User: Which surface of the transcriptional regulator PecS does this nanobody cover?

Target: MARYLEVSDIVQQWRNERPDLDVEPMLVIGTLSRVSLLIDRALDKVFSKYKLSAREFDILATLRRRGAPYAISPSQIVNALMINNSTLTSRLDRLEQAGWLRRMPIEGDRRSVNIQLTDEGFALINRVVEEHVENERDILSPFSEEEKTHLRALLGRVEKHLVNNR

Starting nanobody: QVQLVESGGGLVQAGGSLRLSCAASGSILRIVLMGWYRQAPGKQRELVAAITSNGVELYADSVKGRFTISRDNAKNTVYLQMNSLKPGDTAVYYCNLDSVRGGRYSSYWGQGTQVTVSS

The two are predicted to dock like this:
């Protein structure tokens, strides 16, 4: 027996308490939110093997995919991840302590530093990204190729609506 | 040119111990990551343990406290001490070495050694 309420159970509770409200949208939005959390947990199983959080993986992956010399500024990391996180400095500190990246002064600019993969970090992220992609394949394995295409299209319509409205 | 040779596998009863070793037969410069992976029938290959050239040790949750990875940098050899073995540890164990030199990444794999844990 599942120990967690299903989204449909939560919606039924609201219908019982507020029969005057149209709570049908909760079925879709609640399911999307629940699935997103479950996917995050499944992805974290790979990252935790390598002592990485999802955010730390994203930082290393950003450096890796930029190409040699695998170095960018902190502001470029913020732009690439699309989230300005007040904890970026502490995450960079932890990754540097683990030996996966280093801070490098930019010649001619004493106020700016680049963030660069170490050789160890480069090897690590190459291994992690391979396992990460295989895990994503497994997470999506219940779907046909047509179903994946349809899912992307439906989610894309929501995204476009939200972006166009601000 | 480089061959990795694993040794130390075999059959052991649950609760027993084995020590795997993996040595490179050729010269590999700038080895930065060494590790052990395993693959049981019908499953994907998974990380067991890895160690960096600067001594950072990584372990899968299923083996923490039971397995210990170590390396001898002078010999380009990696070891896996496996204690308190369980039937679920039964798999082919592969050694892996990563080299990064001049921006080039090379990954070397052994042929694998069978570990079988009987109940």
């Amino acid at each position: 027996m599942a120990r967690y309420l299903e989204v449909s159970d939560i919606v039924q509770q609201w219908r019982n308490e507020r029969p005057d409200l149209d709570v049908e949208p909760m079925l879709v939005i609640g399911t999307l939110s629940r699935v997103s959390l479950l996917i995050d947990r499944a992805l974290d199983k790979v990252f935790s093997k390598y002592k990485l959080s999802a955010r730390e993986f994203d930082i290393l992956a950003t450096l890796r995919r930029r190409g040699a010399p695998y170095a960018i500024s902190p502001s470029q990391i913020v732009n690439a991840l699309m989230i300005n996180n007040s904890t970026l400095t502490s995450r960079l500190d932890r990754l540097e302590q683990a030996g996966w990246l280093r801070r490098m002064p930019i010649e001619g600019d004493r106020r700016s530093v680049n963030i660069q993969l170490t050789d160890e970090g480069f090897a690590l992220i190459n291994r992690v990204v391979e396992e990460h992609v295989e895990n994503e394949r497994d997470i999506l394995s219940p779907f046909s190729e047509e179903e994946k295409t349809h899912l992307r299209a439906l989610l894309g319509r929501v995204e476009k609506h939200l972006v166009n409205n601000r | 040119q480089v061959q990795l040779v694993e040794s130390g596998g075999g059959l052991v009863q649950a609760g027993g111990s084995l020590r795997l070793s993996c040595a490179a037969s050729g010269s590999i410069l700038r080895i930065v990551l060494m590790g052990w992976y395993r693959q049981a029938p019908g499953k994907q290959r998974e990380l067991v343990a890895a160690i960096t050239s600067n001594g950072v040790e990584l372990y899968a949750d299923s083996v923490k406290g039971r397995f210990t990875i170590s390396r001898d940098n002078a010999k380009n050899t990696v070891y896996l001490q496996m204690n308190s073995l369980k039937p679920g540890d039964t798999a082919v164990y592969y050694c892996n070495l990563d080299s990064v030199r001049g921006g080039r990444y090379s990954s070397y794999w052994g042929q694998g050694t069978q570990v079988t844990v009987s109940s």

Reply: It covers the target helix running from Asp119 through Arg127 to Glu134, and a neighbouring patch around Tyr50, Lys51 and Trp100. Numbering is sequential along each chain, not an antibody scheme. Every structure and binding effect here is computed, and none is an experimental finding.

User: Binder Gly35 and Ala50 graze target Arg127, while Tyr105 rests on target Phe122, Ala123 and Asn126. Does G35R/A50D/Y105R hurt binding?

Reply: Yes, it hurts predicted binding badly. The mutant has no reliable pose, though crowding new charges around target Arg127 is a possible cause. The starting design remains the incumbent, the best so far.

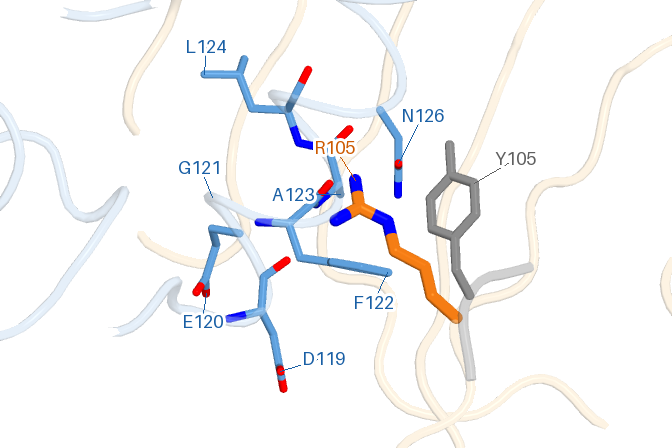
Y105R, laid onto the earlier design's pose near target Phe122, Ala123 and Asn126, with the old side chain gray, the new one orange and target residues blue. Only one of the repeated predictions is pictured each time, with dashes for its possible hydrogen bonds; the text goes by what most predictions agree on, which may be fewer bonds.

User: Binder Leu33 lies against target Ala123 and Arg127, and Tyr105 sits as before. Does L33I/Y105H reduce binding?

Reply: No, it increases predicted binding, and this mutant becomes the incumbent. Ile33 keeps target Arg127, and His105 meets target Asp119 and Phe122. Elsewhere, binder Arg30 gains a salt bridge to target Glu120, and binder Asn54 a hydrogen bond to the target's Ala98 backbone. Together the mutations may seat the loops better.

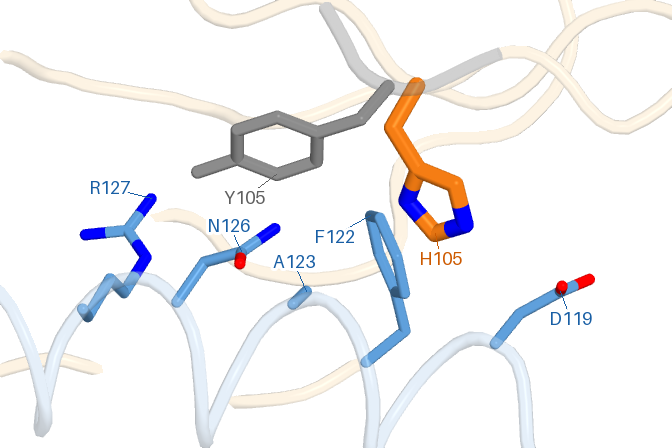
Y105H beside target Asp119, Phe122, Ala123 and Asn126.

User: Binder Val32 brushes target Asp119, Glu120 and Ala123, Ile33 leans on target Arg127, and Tyr59 skims target Lys49. Is V32F/I33F/Y59N better, worse or the same as the incumbent?

Reply: Far worse, by prediction. No dependable pose emerges; two adjacent phenyl rings may be too bulky against the helix.

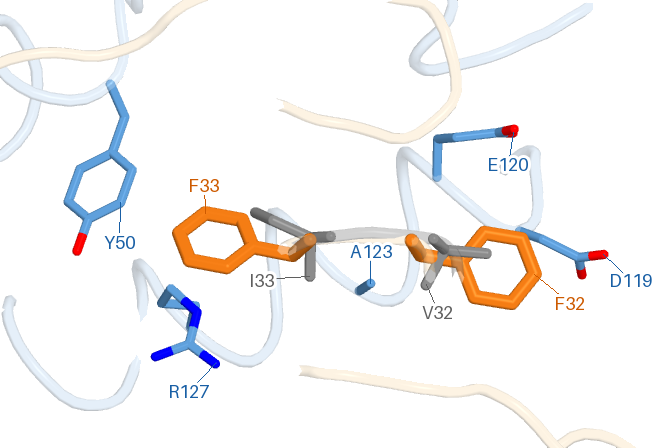
V32F/I33F near target Asp119, Glu120, Ala123 and Arg127.

User: Besides those light contacts from Val32 and Tyr59, binder Glu57 has a backbone hydrogen bond with target Lys51. Is V32K/E57W/Y59D a stronger binder?

Reply: No, it is predicted to be much weaker. Lysine might seem suited to the target's acidic Asp119 and Glu120, but the mutant cannot be placed confidently, so the cause stays open.

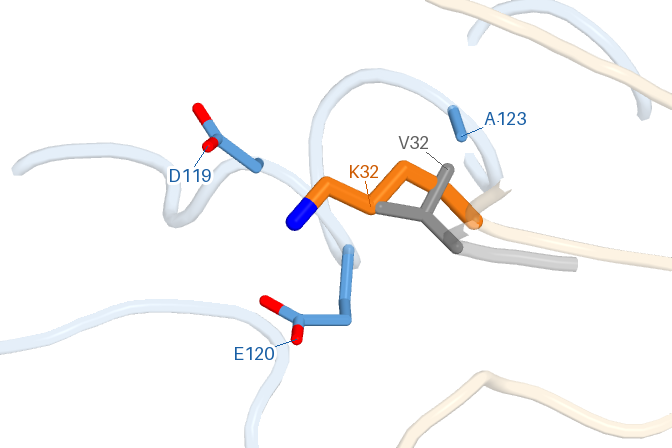
V32K beside target Asp119, Glu120 and Ala123.

User: Binder Val56 touches target Trp100, Glu57 has its backbone bond, and Asn96 hydrogen-bonds to target Arg127. Does V56I/E57N/N96E favour binding or disfavour it?

Reply: It strongly disfavours modelled binding. Yet Ile56 adds target Ala98, Asn57 keeps the backbone bond, and Glu96 forms a salt bridge with target Arg127. Binder Arg30 loses its bridge to target Glu120, but the contacts hardly explain so large a drop.

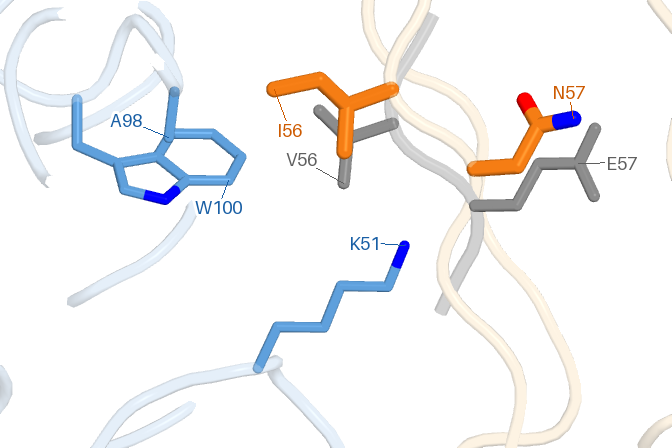
V56I/E57N near target Lys51, Ala98 and Trp100.

User: Binder Thr52 sits on target Trp100, Val100 on target Asp119, and Tyr59 just reaches target Lys49. Does T52S/Y59L/V100Y hurt binding?

Reply: Yes, predicted binding suffers greatly, with no trustworthy pose. Serine may give up useful packing on the tryptophan, though either other mutation could be responsible.

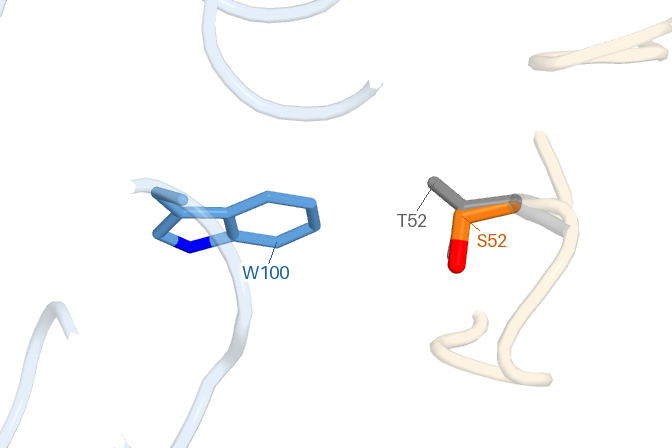
T52S, laid onto the earlier design's pose beside target Trp100.

User: Binder Thr52 and Val56 both contact target Trp100, and Leu58 lies on target Tyr50 and Lys51. Does T52V/V56I/L58F reduce binding?

Reply: No, computed binding increases, and all three mutations carry forward. The old contacts persist, while Val52 adds target Glu120, Ile56 adds target Ala98, and Phe58 reaches target Trp100 and Leu124. More nonpolar surface probably fits this aromatic patch more fully and shields it from water.

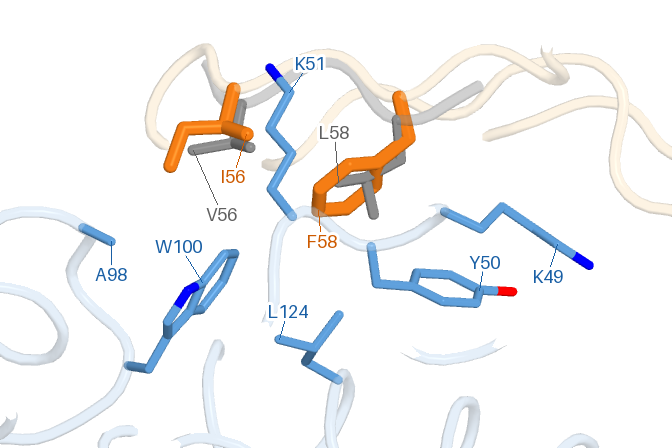
V56I/L58F among target Tyr50, Lys51, Ala98, Trp100 and Leu124.

User: Binder Val32 now rests on target Glu120, Leu97 has no lasting target contact, and Gly103 grazes target Tyr70 and Phe122. Is V32I/L97I/G103W better, worse or the same?

Reply: Better in the predictions, making it the incumbent. Trp103 lies against target Pro69, Tyr70 and Phe122, Ile32 adds target Ala123, and Ile97 still makes no steady contact. Binder Tyr37 also gains a hydrogen bond to target Glu131. The indole plausibly covers rings that glycine leaves exposed, although its contribution is not isolated.

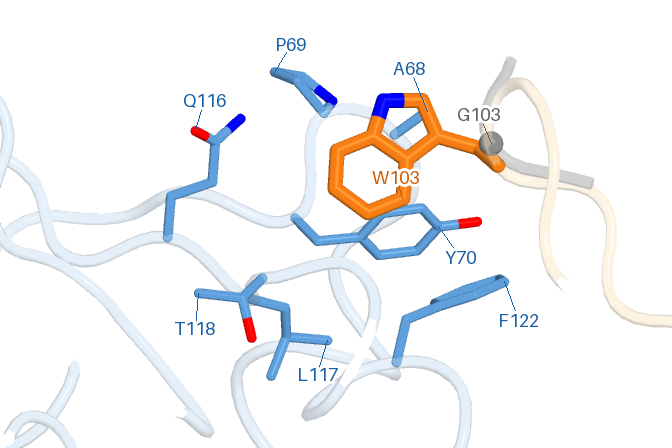
G103W beside target Pro69, Tyr70 and Phe122.

User: Binder Asn54 bonds to the target's Ala98 backbone and Asn96 to its Arg127, while Phe58 touches target Tyr50, Lys51, Trp100 and Leu124. Is N54R/F58Y/N96E a stronger binder?

Reply: No, it is expected to be far weaker, and its pose is uncertain. N96E again accompanies a large loss, hinting that glutamate fits poorly there despite the nearby arginine.

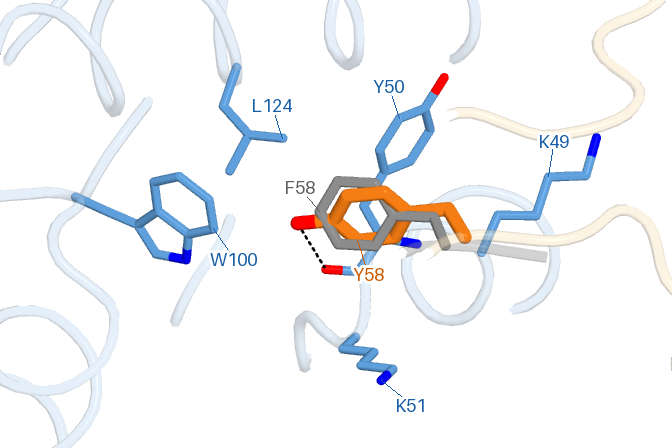
F58Y near target Tyr50, Lys51, Trp100 and Leu124.

User: Binder Ile33 now spans target Ala123, Leu124 and Arg127, Asn96 bonds to that arginine, and Arg104 skims target Phe122. Does I33V/N96S/R104W favour binding or disfavour it?

Reply: It disfavours predicted binding. Ser96 keeps the hydrogen bond and Trp104 remains peripheral, but Val33 retains only target Arg127. Lost packing from the shorter side chain is the likeliest explanation.

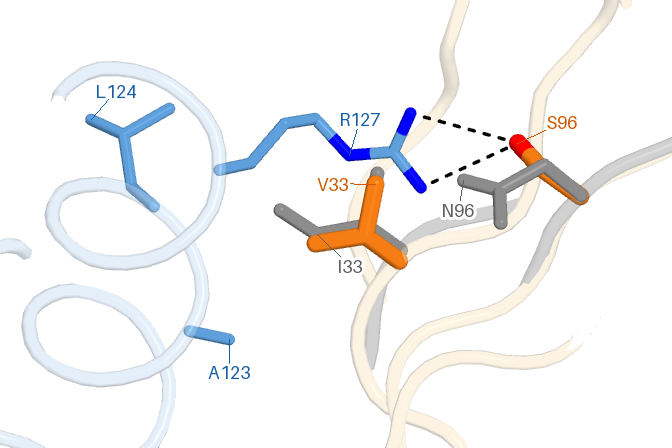
I33V/N96S beside target Ala123, Leu124 and Arg127.

User: Binder Ile33 sits on that helix, Phe58 on the target's Tyr50 and Trp100 patch, and Trp103 on target Pro69, Tyr70 and Phe122. Does I33L/F58L/W103G hurt binding?

Reply: Yes, it severely hurts modelled binding. Leu33 only brushes target Arg127, Leu58 misses target Trp100 and Leu124, and Gly103 holds no steady contact. These reversions probably thin the packing in three places at once.

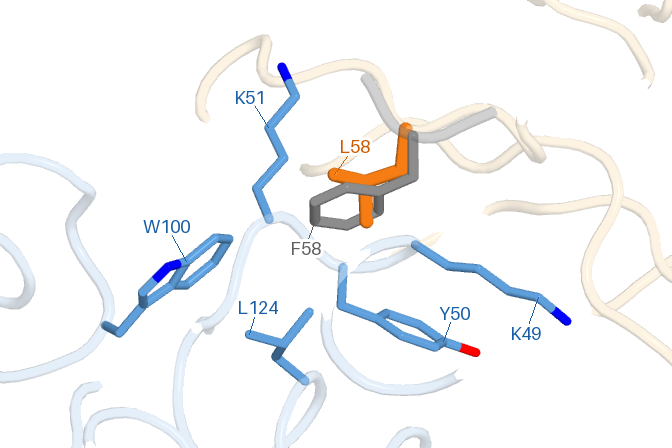
F58L near target Tyr50, Lys51, Trp100 and Leu124.

User: Binder Ala50 lightly touches target Arg127, Ser53 now only grazes target Glu120, and Phe58 occupies its aromatic patch. Does A50W/S53H/F58Y reduce binding?

Reply: Yes, predicted binding falls sharply. Trp50 meets target Tyr50 and His53 hydrogen-bonds to target Glu120, but Tyr58 keeps only target Lys51. Binder Asn54 and Ile56 both lose target Ala98, suggesting that the added bulk or hydroxyl displaces CDR2.

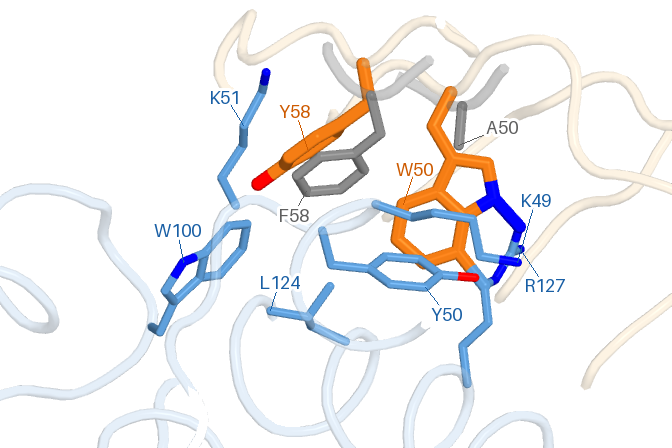
A50W/F58Y near target Tyr50, Lys51, Trp100 and Arg127.

User: Binder Arg30 forms a salt bridge with target Asp119, and Val52 contacts target Trp100 and Glu120. Is R30L/V52P better, worse or the same?

Reply: Far worse, as computed, with no reliable pose. Leucine cannot make the salt bridge, and proline may distort the CDR2 backbone; either could account for the loss.

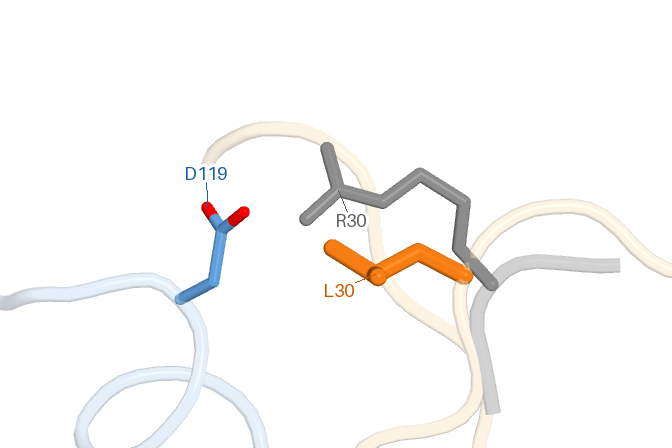
R30L, laid onto the earlier design's pose beside target Asp119.

User: Binder Val52 and Phe58 share target Trp100, while His105 now rests on target Phe122 and Asn126. Is V52F/F58Q/H105Q a stronger binder?

Reply: No, it is modelled as much weaker. Phe52 reaches target Tyr50, Trp100 and Leu124, Gln58 hydrogen-bonds to target Tyr50, and Gln105 to target Asn126. However, binder Tyr37 loses its hydrogen bonds to target Tyr50 and Glu131. In this combination, a ring at binder position 52 apparently cannot replace the one at 58.

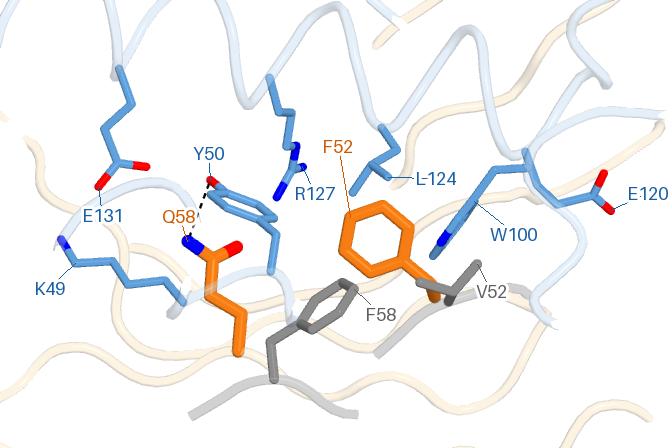
V52F/F58Q among target Tyr50, Trp100, Leu124 and Glu131.

User: Binder Val52 touches target Glu120 as well as Trp100, and Phe58 extends from target Tyr50 to Leu124. Does V52T/F58L favour binding or disfavour it?

Reply: It heavily disfavours predicted binding. Thr52 keeps only target Trp100, Leu58 only target Tyr50 and Lys51, and binder Tyr37 loses target Glu131. The nonpolar CDR2 packing seems important even with binder Trp103 present.

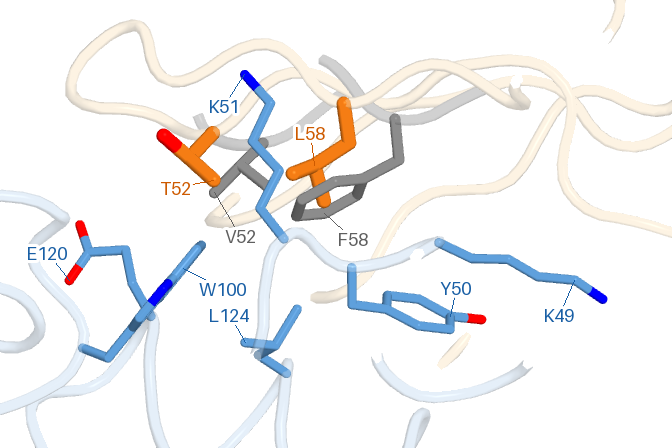
V52T/F58L near target Tyr50, Trp100, Glu120 and Leu124.

User: Binder Ile32 contacts target Glu120 and Ala123, Val52 sits as before, and Trp103 covers target Pro69, Tyr70 and Phe122. Does I32V/V52T/W103G hurt binding?

Reply: Yes, it hurts computed binding. Val32 trades target Ala123 for Asp119, Thr52 loses target Glu120, and Gly103 scarcely reaches the rings. Binder Tyr37 also loses its hydrogen bonds. The drop is milder than with V52T/F58L, suggesting that Phe58 matters more than Ile32 and Trp103, though none is tested alone.

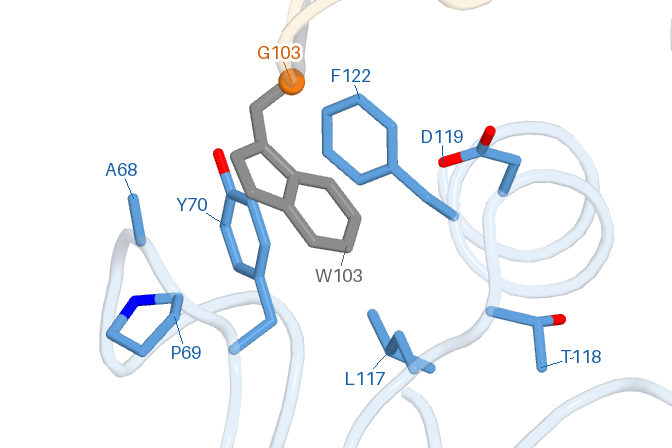
W103G beside target Pro69, Tyr70 and Phe122.

User: Which design is best overall, and what does PecS want from a binder?

Reply: The best carries V32I/L33I/T52V/V56I/L58F/L97I/G103W/Y105H and is predicted to bind far better than the start, with a confidently modelled interface.

Its sequence: QVQLVESGGGLVQAGGSLRLSCAASGSILRIIIMGWYRQAPGKQRELVAAIVSNGIEFYADSVKGRFTISRDNAKNTVYLQMNSLKPGDTAVYYCNIDSVRGWRHSSYWGQGTQVTVSS

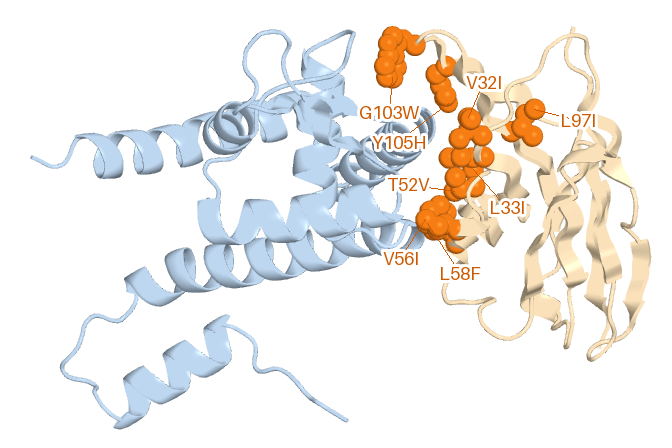
The whole final complex, with the target pale blue, the binder pale orange and side chains that differ from the start as orange spheres.

The predictions favour closely fitted nonpolar side chains in three areas. Binder Phe58, supported by Val52 and Ile56, covers the target patch of Tyr50, Trp100 and Leu124. Isoleucines at binder positions 32 and 33 fit the helix around target Ala123. A large aromatic at binder position 103 covers target Pro69, Tyr70 and Phe122, with binder His105 alongside.

The favoured design also keeps its polar anchors: binder Arg30 with target Asp119, binder Asn96 and Asp98 with target Arg127, binder Asn54 with the target's Ala98 backbone, and binder Tyr37 with target Tyr50 and Glu131.

The predictions argue against smaller or more polar residues at binder position 58, tyrosine included, and against glutamate at 96, paired rings at 32 and 33, or charges at 35 and 50. New hydrogen bonds or salt bridges do not guarantee a gain. Because the mutations always come in groups, each single-position preference remains an inference.